# Mutating a minibinder against a DinB-like domain-containing protein

Target sequence: MDFREVLKLQLEEYQCELKRLISGLTDEERRKMPSEMSHHIDFALWHATRAEDVLLNFGAKETDQLWVQDGWHERFNIPARDVGVGYSAEQVREMPSTPIELLLGYHEACREQTLDYISRVDPLELDKRCPFEALHRQLPDITKGGVLAHIVVETSQHLGQIGYIRGILRGINS

Starting binder: MTVEERQAKARELIREVNARFKERNGDEPVTDPARLTEVFMEVLRDNDIPFDEAAEEALNFQLLVLGH

The two are predicted to dock like this:
């Protein structure tokens, strides 16, 4: 099993877990901030998806983001340039209300793009550096494969936030 | 501006920001998003570059790589 197959398994497991964690939640529950300074589930999902879209397209494919190219930003009523990085609690609270179908639709579109890229890319291309130098992050790998690995880490951290908030709302083991 | 031109411009900005960090801090990794943003804005000001679509794309990418 090469490392692309490992990434594919991780990304597919993410999709299954996300659907489980969102299952049965109301719009109000997904917008609940457990404290005044926390995220809510809709923000965590949107931001994780925005991160995947940016990292894949800018860092590996060198193509335009789906957020802009496919007009997702207009459907969300969120500015084309917003990613959610550094949002204050007030900005999180004021995120436009978004139907869960729209959030999942954008996630599915981005994930399909990521899986398709991994399935078609020459493995030797993944050893190439990103088209620009590292950002002085402590992660040792700045290759295109490293960007794909970071997508898994970045999105999974936010999936953990979603699961934790669900546990606050519905109880552990819910 | 085409997607290719915008991304090329964003990459040049990232290179300049990284070069400025290397000049000031050597090989120490950047871990503070506020510090990254501060240096990024300095590079824009010093080069009379507006905070346009390419600049925003560059900054967003750098912040996402820091894990934000």
């Amino acid at each position: 099993m090469d490392f692309r197959e490992v990434l594919k398994l991780q990304l597919e497991e993410y999709q299954c877990e996300l659907k489980r964690l969102i299952s049965g939640l109301t719009d109000e529950e997904r917008r609940k901030m457990p404290s005044e300074m926390s995220h809510h589930i809709d923000f965590a999902l949107w931001h994780a998806t925005r991160a995947e879209d940016v990292l894949l397209n800018f860092g590996a494919k060198e193509t335009d983001q789906l957020w802009v190219q496919d007009g997702w930003h207009e459907r969300f009523n969120i500015p084309a340039r917003d990613v959610g990085v550094g949002y204050s609690a007030e900005q999180v609270r004021e995120m436009p209300s978004t139907p869960i179908e729209l959030l999942l639709g954008y996630h599915e579109a981005c994930r399909e793009q990521t899986l398709d890229y991994i399935s078609r890319v020459d493995p030797l291309e993944l050893d190439k550096r990103c088209p620009f130098e590292a950002l002085h992050r402590q992660l040792p790998d700045i290759t295109k494969g490293g960007v794909l690995a970071h997508i898994v880490v970045e999105t999974s951290q936010h999936l953990g936030q979603i699961g934790y908030i669900r546990g606050i709302l519905r109880g552990i083991n819910s | 501006m085409t997607v290719e031109e915008r991304q090329a411009k964003a990459r040049e900005l990232i290179r300049e920001v990284n070069a400025r960090f290397k000049e000031r801090n050597g090989d120490e990794p950047v871990t503070d998003p506020a510090r990254l943003t501060e240096v990024f804005m300095e590079v824009l000001r010093d080069n009379d570059i507006p905070f346009d679509e390419a600049a925003e794309e560059a900054l967003n990418f750098q912040l996402l790589v820091l894990g934000h």

All structures, and the effect of each mutation on binding, were computed rather than measured.

## 1. Positions 6 and 10

With R to F at position 6 and A to L at position 10, predicted binding became far worse. In the binder's first helix, R6 had formed a salt bridge with target D64, and A10 had rested against target F58. The mutant could not be placed reliably on the target. Lost charge pairing or crowding may have been responsible, and the starting design was retained.

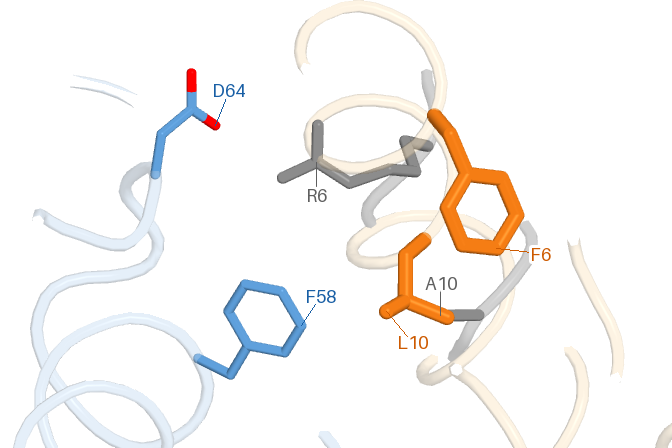
R to F at position 6 and A to L at position 10 near target F58 and D64, with old side chains gray, new ones orange and target residues blue. The close-ups each come from a single predicted structure, whose polar contacts are dashed; some don't hold up in repeat predictions, and the text doesn't count them.

## 2. Position 53

For E to D at position 53, the predicted outcome was essentially unchanged affinity. In the binder's third helix, E53 had lain against target R81, and the shorter aspartate formed a salt bridge with it. Either acid seemed acceptable beside this arginine, and the mutation was not kept.

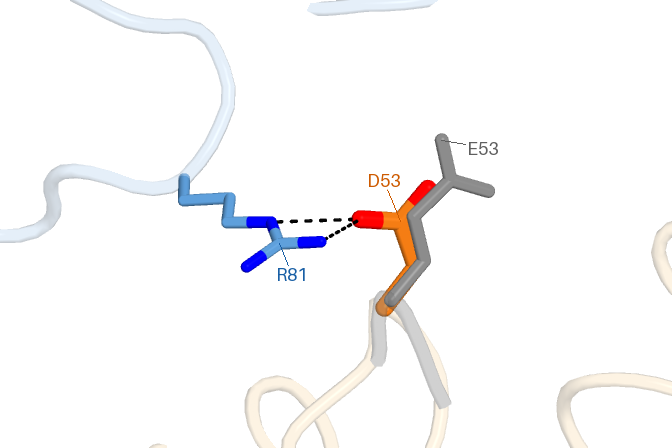
E to D at position 53 beside target R81.

## 3. Positions 56 and 64

Consider E to Q at position 56 with L to F at position 64, which left modelled binding about the same. Binder Q56 still touched target R81 but lacked the salt bridge. Further along the third helix, F64 kept leucine's contacts with target A51, V54, V83 and V85 and added H47, R50 and L55. A gain and a loss may have cancelled, or neither mattered much. Neither mutation was kept.

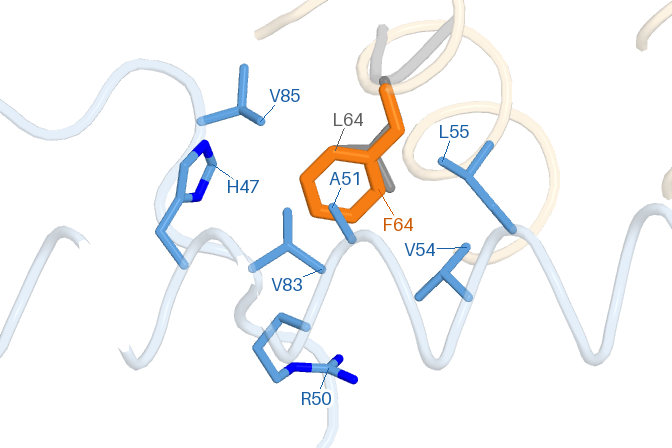
L to F at position 64 among target H47, R50, A51, V54, L55, V83 and V85.

## 4. Position 27

The mutant with D to G at position 27 was expected to bind much as the starting design did. Neither residue made lasting contact with the target from this binder loop, which probably explained the indifference. Aspartate stayed.

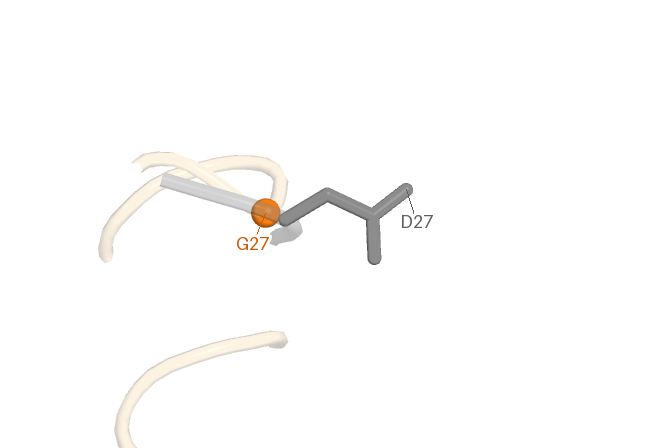
D to G at position 27, with no target residue near enough to draw.

## 5. Positions 7 and 14

When it came to Q to M at position 7 with I to S at position 14, predicted binding improved. Binder M7 retained glutamine's contacts with target F58 and E62, and lay against T63 instead of hydrogen bonding to its backbone. Binder I14 had touched target F58, whereas S14 grazed target F132 and E133.

Binder A10 also switched from target F58 to F132, and binder N18 reached target L135. A flexible nonpolar side chain and a smaller neighbor may together have let the first helix settle differently. Both mutations were carried forward.

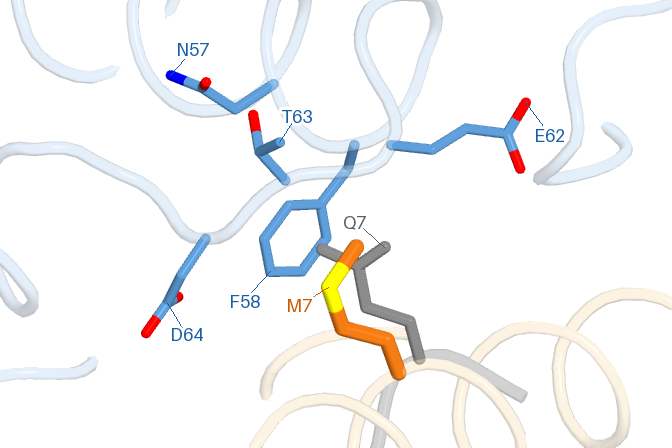
Q to M at position 7 near target N57, F58, E62, T63 and D64.

## 6. Position 68

For H to F at position 68, the prediction was a loss of affinity against the best design so far. The binder's terminal histidine had touched target V85 and made a backbone hydrogen bond to target H47. Phenylalanine only brushed these residues and target E154, suggesting that the nonpolar ring could not sit in the same way. It was discarded.

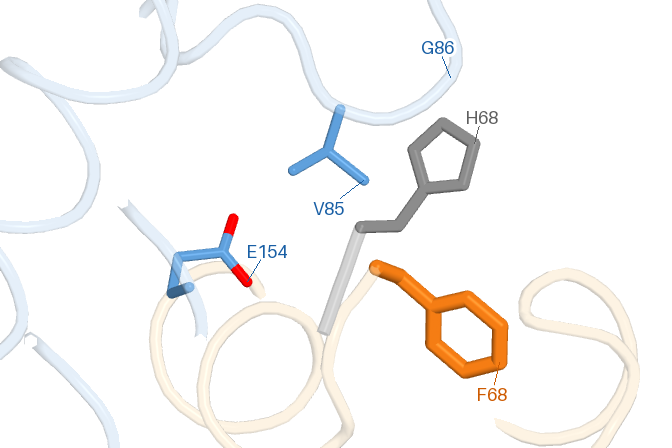
H to F at position 68 near target V85, G86 and E154.

## 7. Positions 33 and 62

Take P to L at position 33 with Q to Y at position 62, which weakened modelled binding. Binder Q62 had hydrogen bonded to the backbone of target E133, while tyrosine lay against target F132 and L135 without that bond. In the binder's second helix, L33 lost proline's faint contact with target V85. Aromatic packing may have been a poor substitute for the polar link, though either mutation could have contributed. Both were dropped.

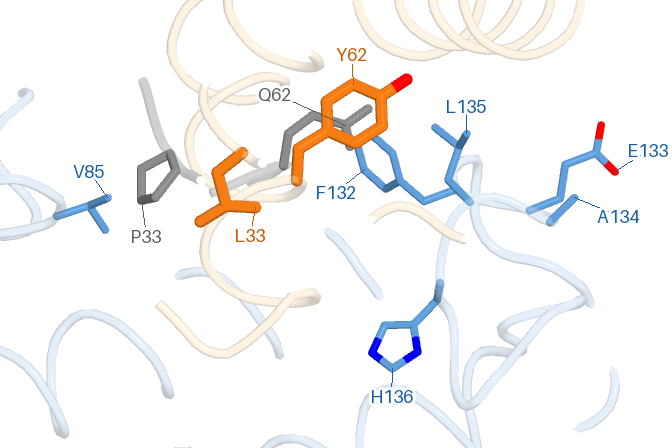
Q to Y at position 62 and P to L at position 33, with target V85 and F132 through H136.

## 8. Positions 11 and 57

The mutant with R to N at position 11 and E to S at position 57 was expected to bind less avidly than the best design so far. Binder N11 traded arginine's packing against target P131 and F132 for hydrogen bonds to the backbone of target P131 and E133. Binder S57 lost glutamate's contact with target F58 and its salt bridge to target R81. The new bonds apparently did not compensate, and the pair was set aside.

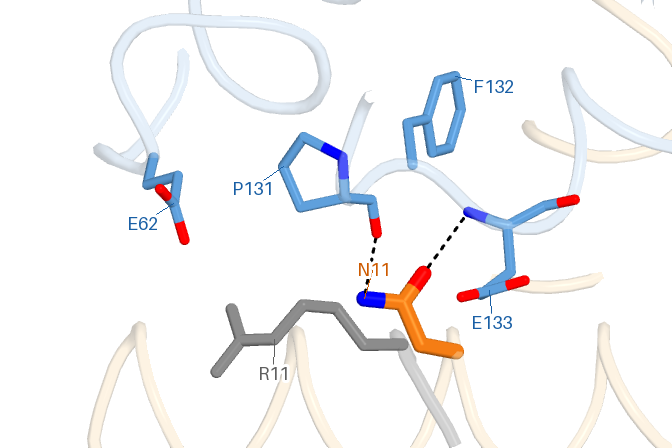
R to N at position 11 near target E62, P131, F132 and E133.

## 9. Positions 14 and 27

With S to T at position 14 and D to L at position 27, computed binding became worse. Binder T14 met target F132 and E133 more fully than serine had, while binder L27 lost a marginal contact with target Q138. These small changes did not clearly explain the decline. Neither mutation was kept.

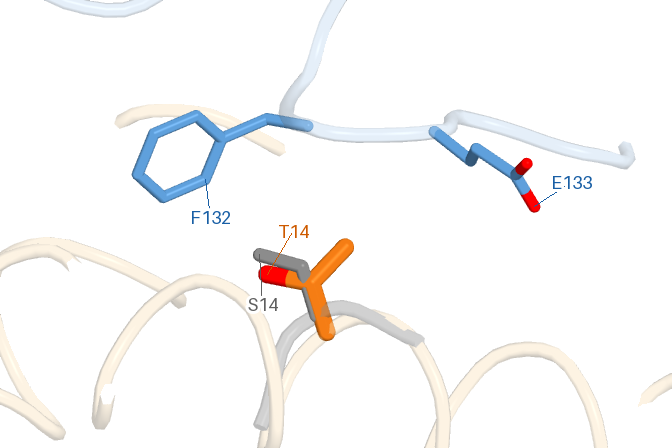
S to T at position 14 beside target F132 and E133.

## 10. Position 65

For V to F at position 65, the predicted outcome was a large loss of affinity. Binder V65 had nestled against target A134 and H136, with its backbone hydrogen bonded to target H150. Phenylalanine touched target L55, A134, I142 and H150, but the bond disappeared. The ring plausibly displaced the end of the third helix, and valine stayed.

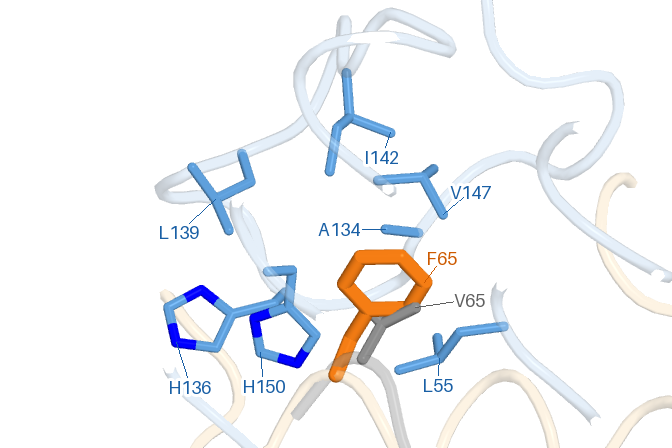
V to F at position 65 among target L55, A134, H136, I142 and H150.

## 11. Positions 53, 57 and 64

Consider E to D at positions 53 and 57 with L to P at position 64, which greatly weakened predicted binding. Both binder acids lost their salt bridges to target R81. Binder P64 gave up target A51, V54 and L55 and the backbone bond to H150, merely skimming V83 and V85. Proline lacks an amide hydrogen and distorts helices, making it the likeliest cause, although it was not tested alone. All three were discarded.

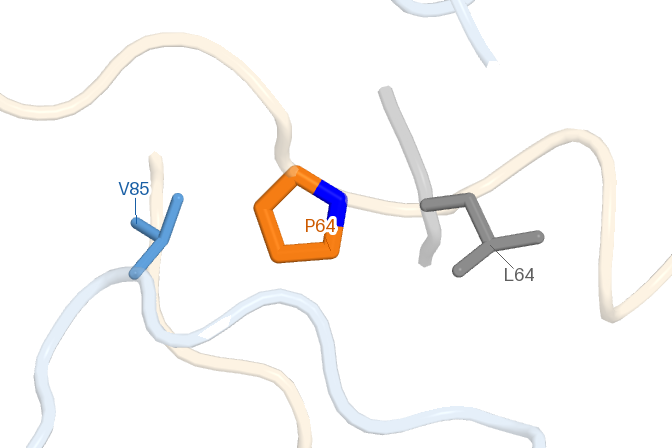
L to P at position 64 near target V85, with the old binder laid onto the new pose.

## 12. Positions 14, 19 and 64

The mutant with S to R at position 14, A to R at position 19 and L to M at position 64 was expected to bind far less avidly. No dependable complex emerged, so the cause remained uncertain. Binder A19 had made no stable target contact. Arginine at position 14 might have crowded target F132 and E133, or methionine might have fitted leucine's nonpolar site poorly. None was kept.

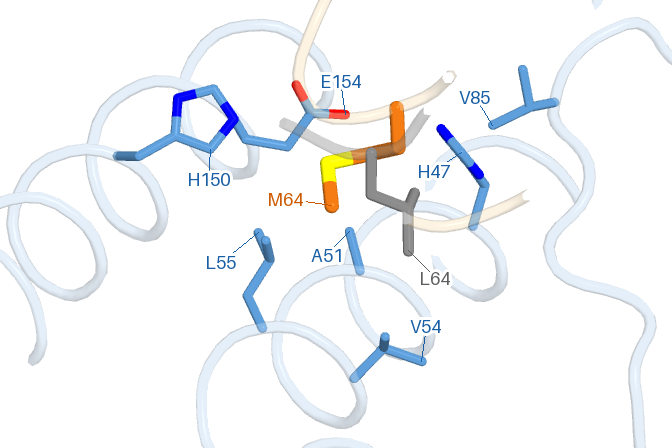
L to M at position 64 near target A51, V54, L55, V85 and H150, with the mutant laid onto the earlier design's pose.

## 13. Positions 7 and 18

When it came to M to V at position 7 with N to G at position 18, modelled binding fell sharply. The shorter binder V7 reached target F58 but no longer E62 or T63. Binder G18 lost asparagine's hydrogen bond to the target E133 backbone and nearly all its packing along E133 to L135. Glycine may also have loosened the first helix. Both mutations were dropped.

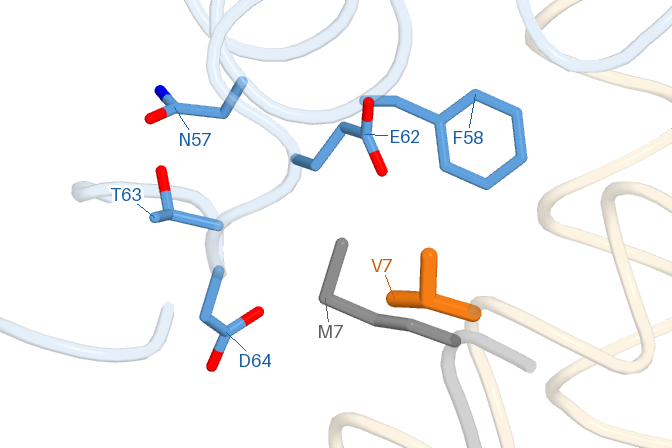
M to V at position 7 near target N57, F58, E62, T63 and D64.

## 14. Position 67

For G to F at position 67, the prediction was reduced affinity. Glycine in the binder's tail had sat lightly against target H150, E154 and Q157, whereas phenylalanine only grazed target V85. Binder H68 gained a hydrogen bond to target E154, but binder E53 lost its salt bridge to target R81. The tail may have needed glycine's small size or flexibility, and glycine stayed.

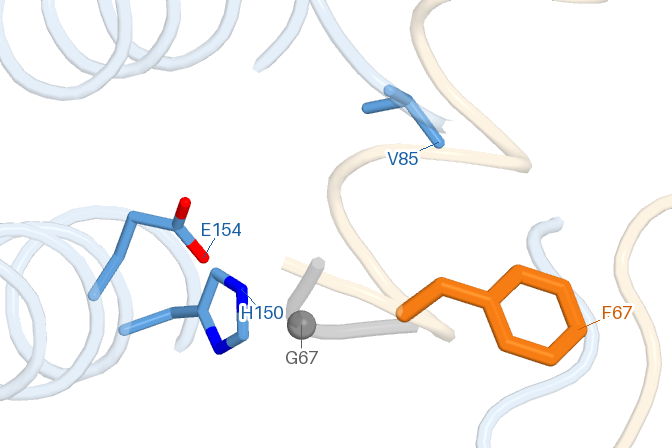
G to F at position 67 near target V85, H150 and E154.

## 15. Positions 18, 22 and 32

Take N to V at position 18, K to R at position 22 and D to S at position 32, which together strengthened predicted binding. Binder V18 lost asparagine's hydrogen bond but, unlike glycine, preserved the packing against target E133, A134 and L135. Binder R22 just reached target A134, and position 32 still made no lasting contact.

Binder S14 and R15 gained hydrogen bonds to the backbone of target E133 and P131, respectively. The first helix seemed to fit this loop better, though no single mutation could be credited. All three were carried forward.

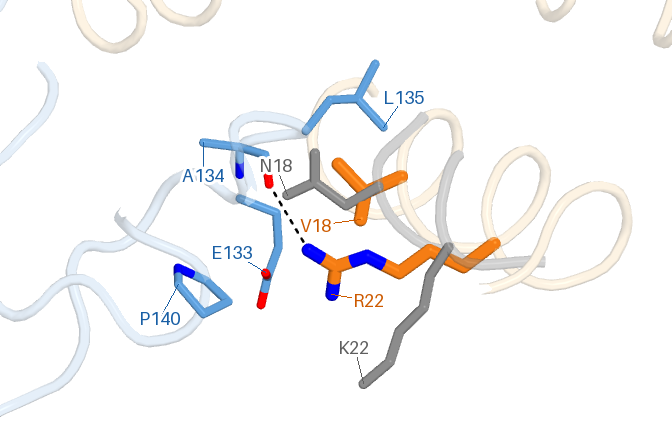
N to V at position 18 and K to R at position 22 near target E133, A134, L135 and P140.

## 16. Position 65

The mutant with V to A at position 65 was expected to bind far less avidly than the best design so far. Alanine touched target F132, A134 and L135 but lost target I142 and the backbone bond to H150. A larger and a smaller residue had now both broken that bond, suggesting that valine's size held the binder backbone in place. Valine was retained.

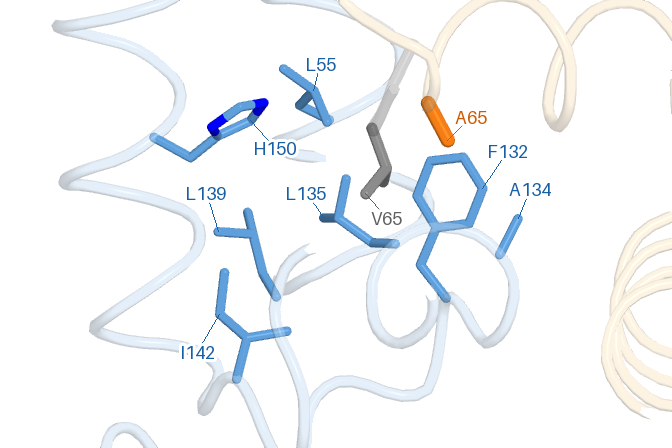
V to A at position 65 among target F132, A134, L135, I142 and H150.

## 17. Position 57

With E to D at position 57 alone, predicted binding improved. Aspartate kept the contact with target F58 and the salt bridge to R81, and remained near the like charge of target D64. Binder M7 gained contact with target F132. The shorter acid may have allowed a closer fit, but the contacts offered little explanation. The mutation was kept, and it strengthened the suspicion against proline in mutant 11.

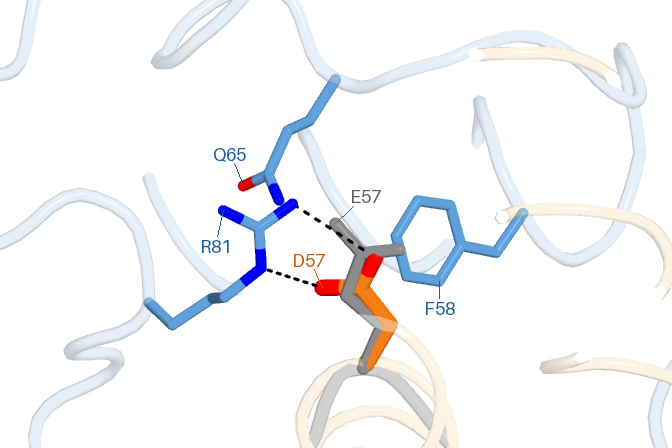
E to D at position 57 near target F58, Q65 and R81.

## What the target wants from a binder

The best design overall combined mutants 5, 15 and 17. It had a confidently modelled interface and was predicted to bind far better than the starting design.

Final binder: MTVEERMAKARELSREVVARFRERNGDEPVTSPARLTEVFMEVLRDNDIPFDEAAEDALNFQLLVLGH

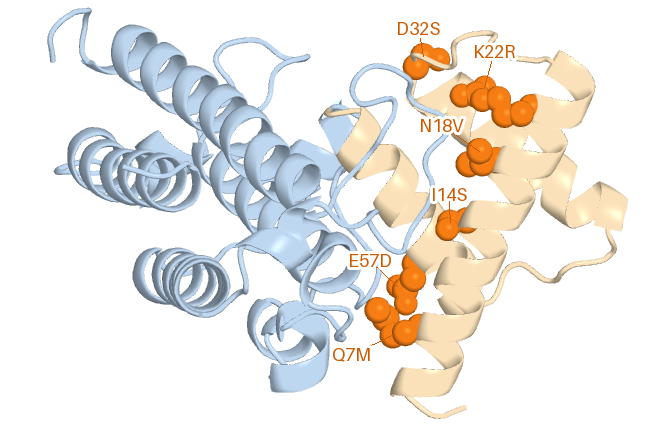
The final complex, with the target pale blue, the binder pale orange and side chains that differ from the start as orange spheres.

In the binder's first helix, the predictions favored a long nonpolar M7 against target F58 and F132, with a small S14 and a compact V18 along the target loop from P131 to L135. Binder R11 and R15 also engaged that loop, while binder R6 paired with target D64.

In the third helix, they favored acids at positions 53 and 57 facing target R81, with aspartate preferred at 57, and a glutamine at 62 bonding to the loop backbone. Binder F61 and L64 covered the nonpolar surface around target L55, where position 64 also appeared to tolerate phenylalanine. Binder L64 and V65 both made backbone bonds to target H150.

The predictions argued most directly against resizing binder V65 or placing phenylalanine at 67 or 68. Less certainly, because the mutations came in groups, they disfavored proline or glycine in the contacting helices, added bulk at 10 or 14, and removal of the charges at 6 or 57.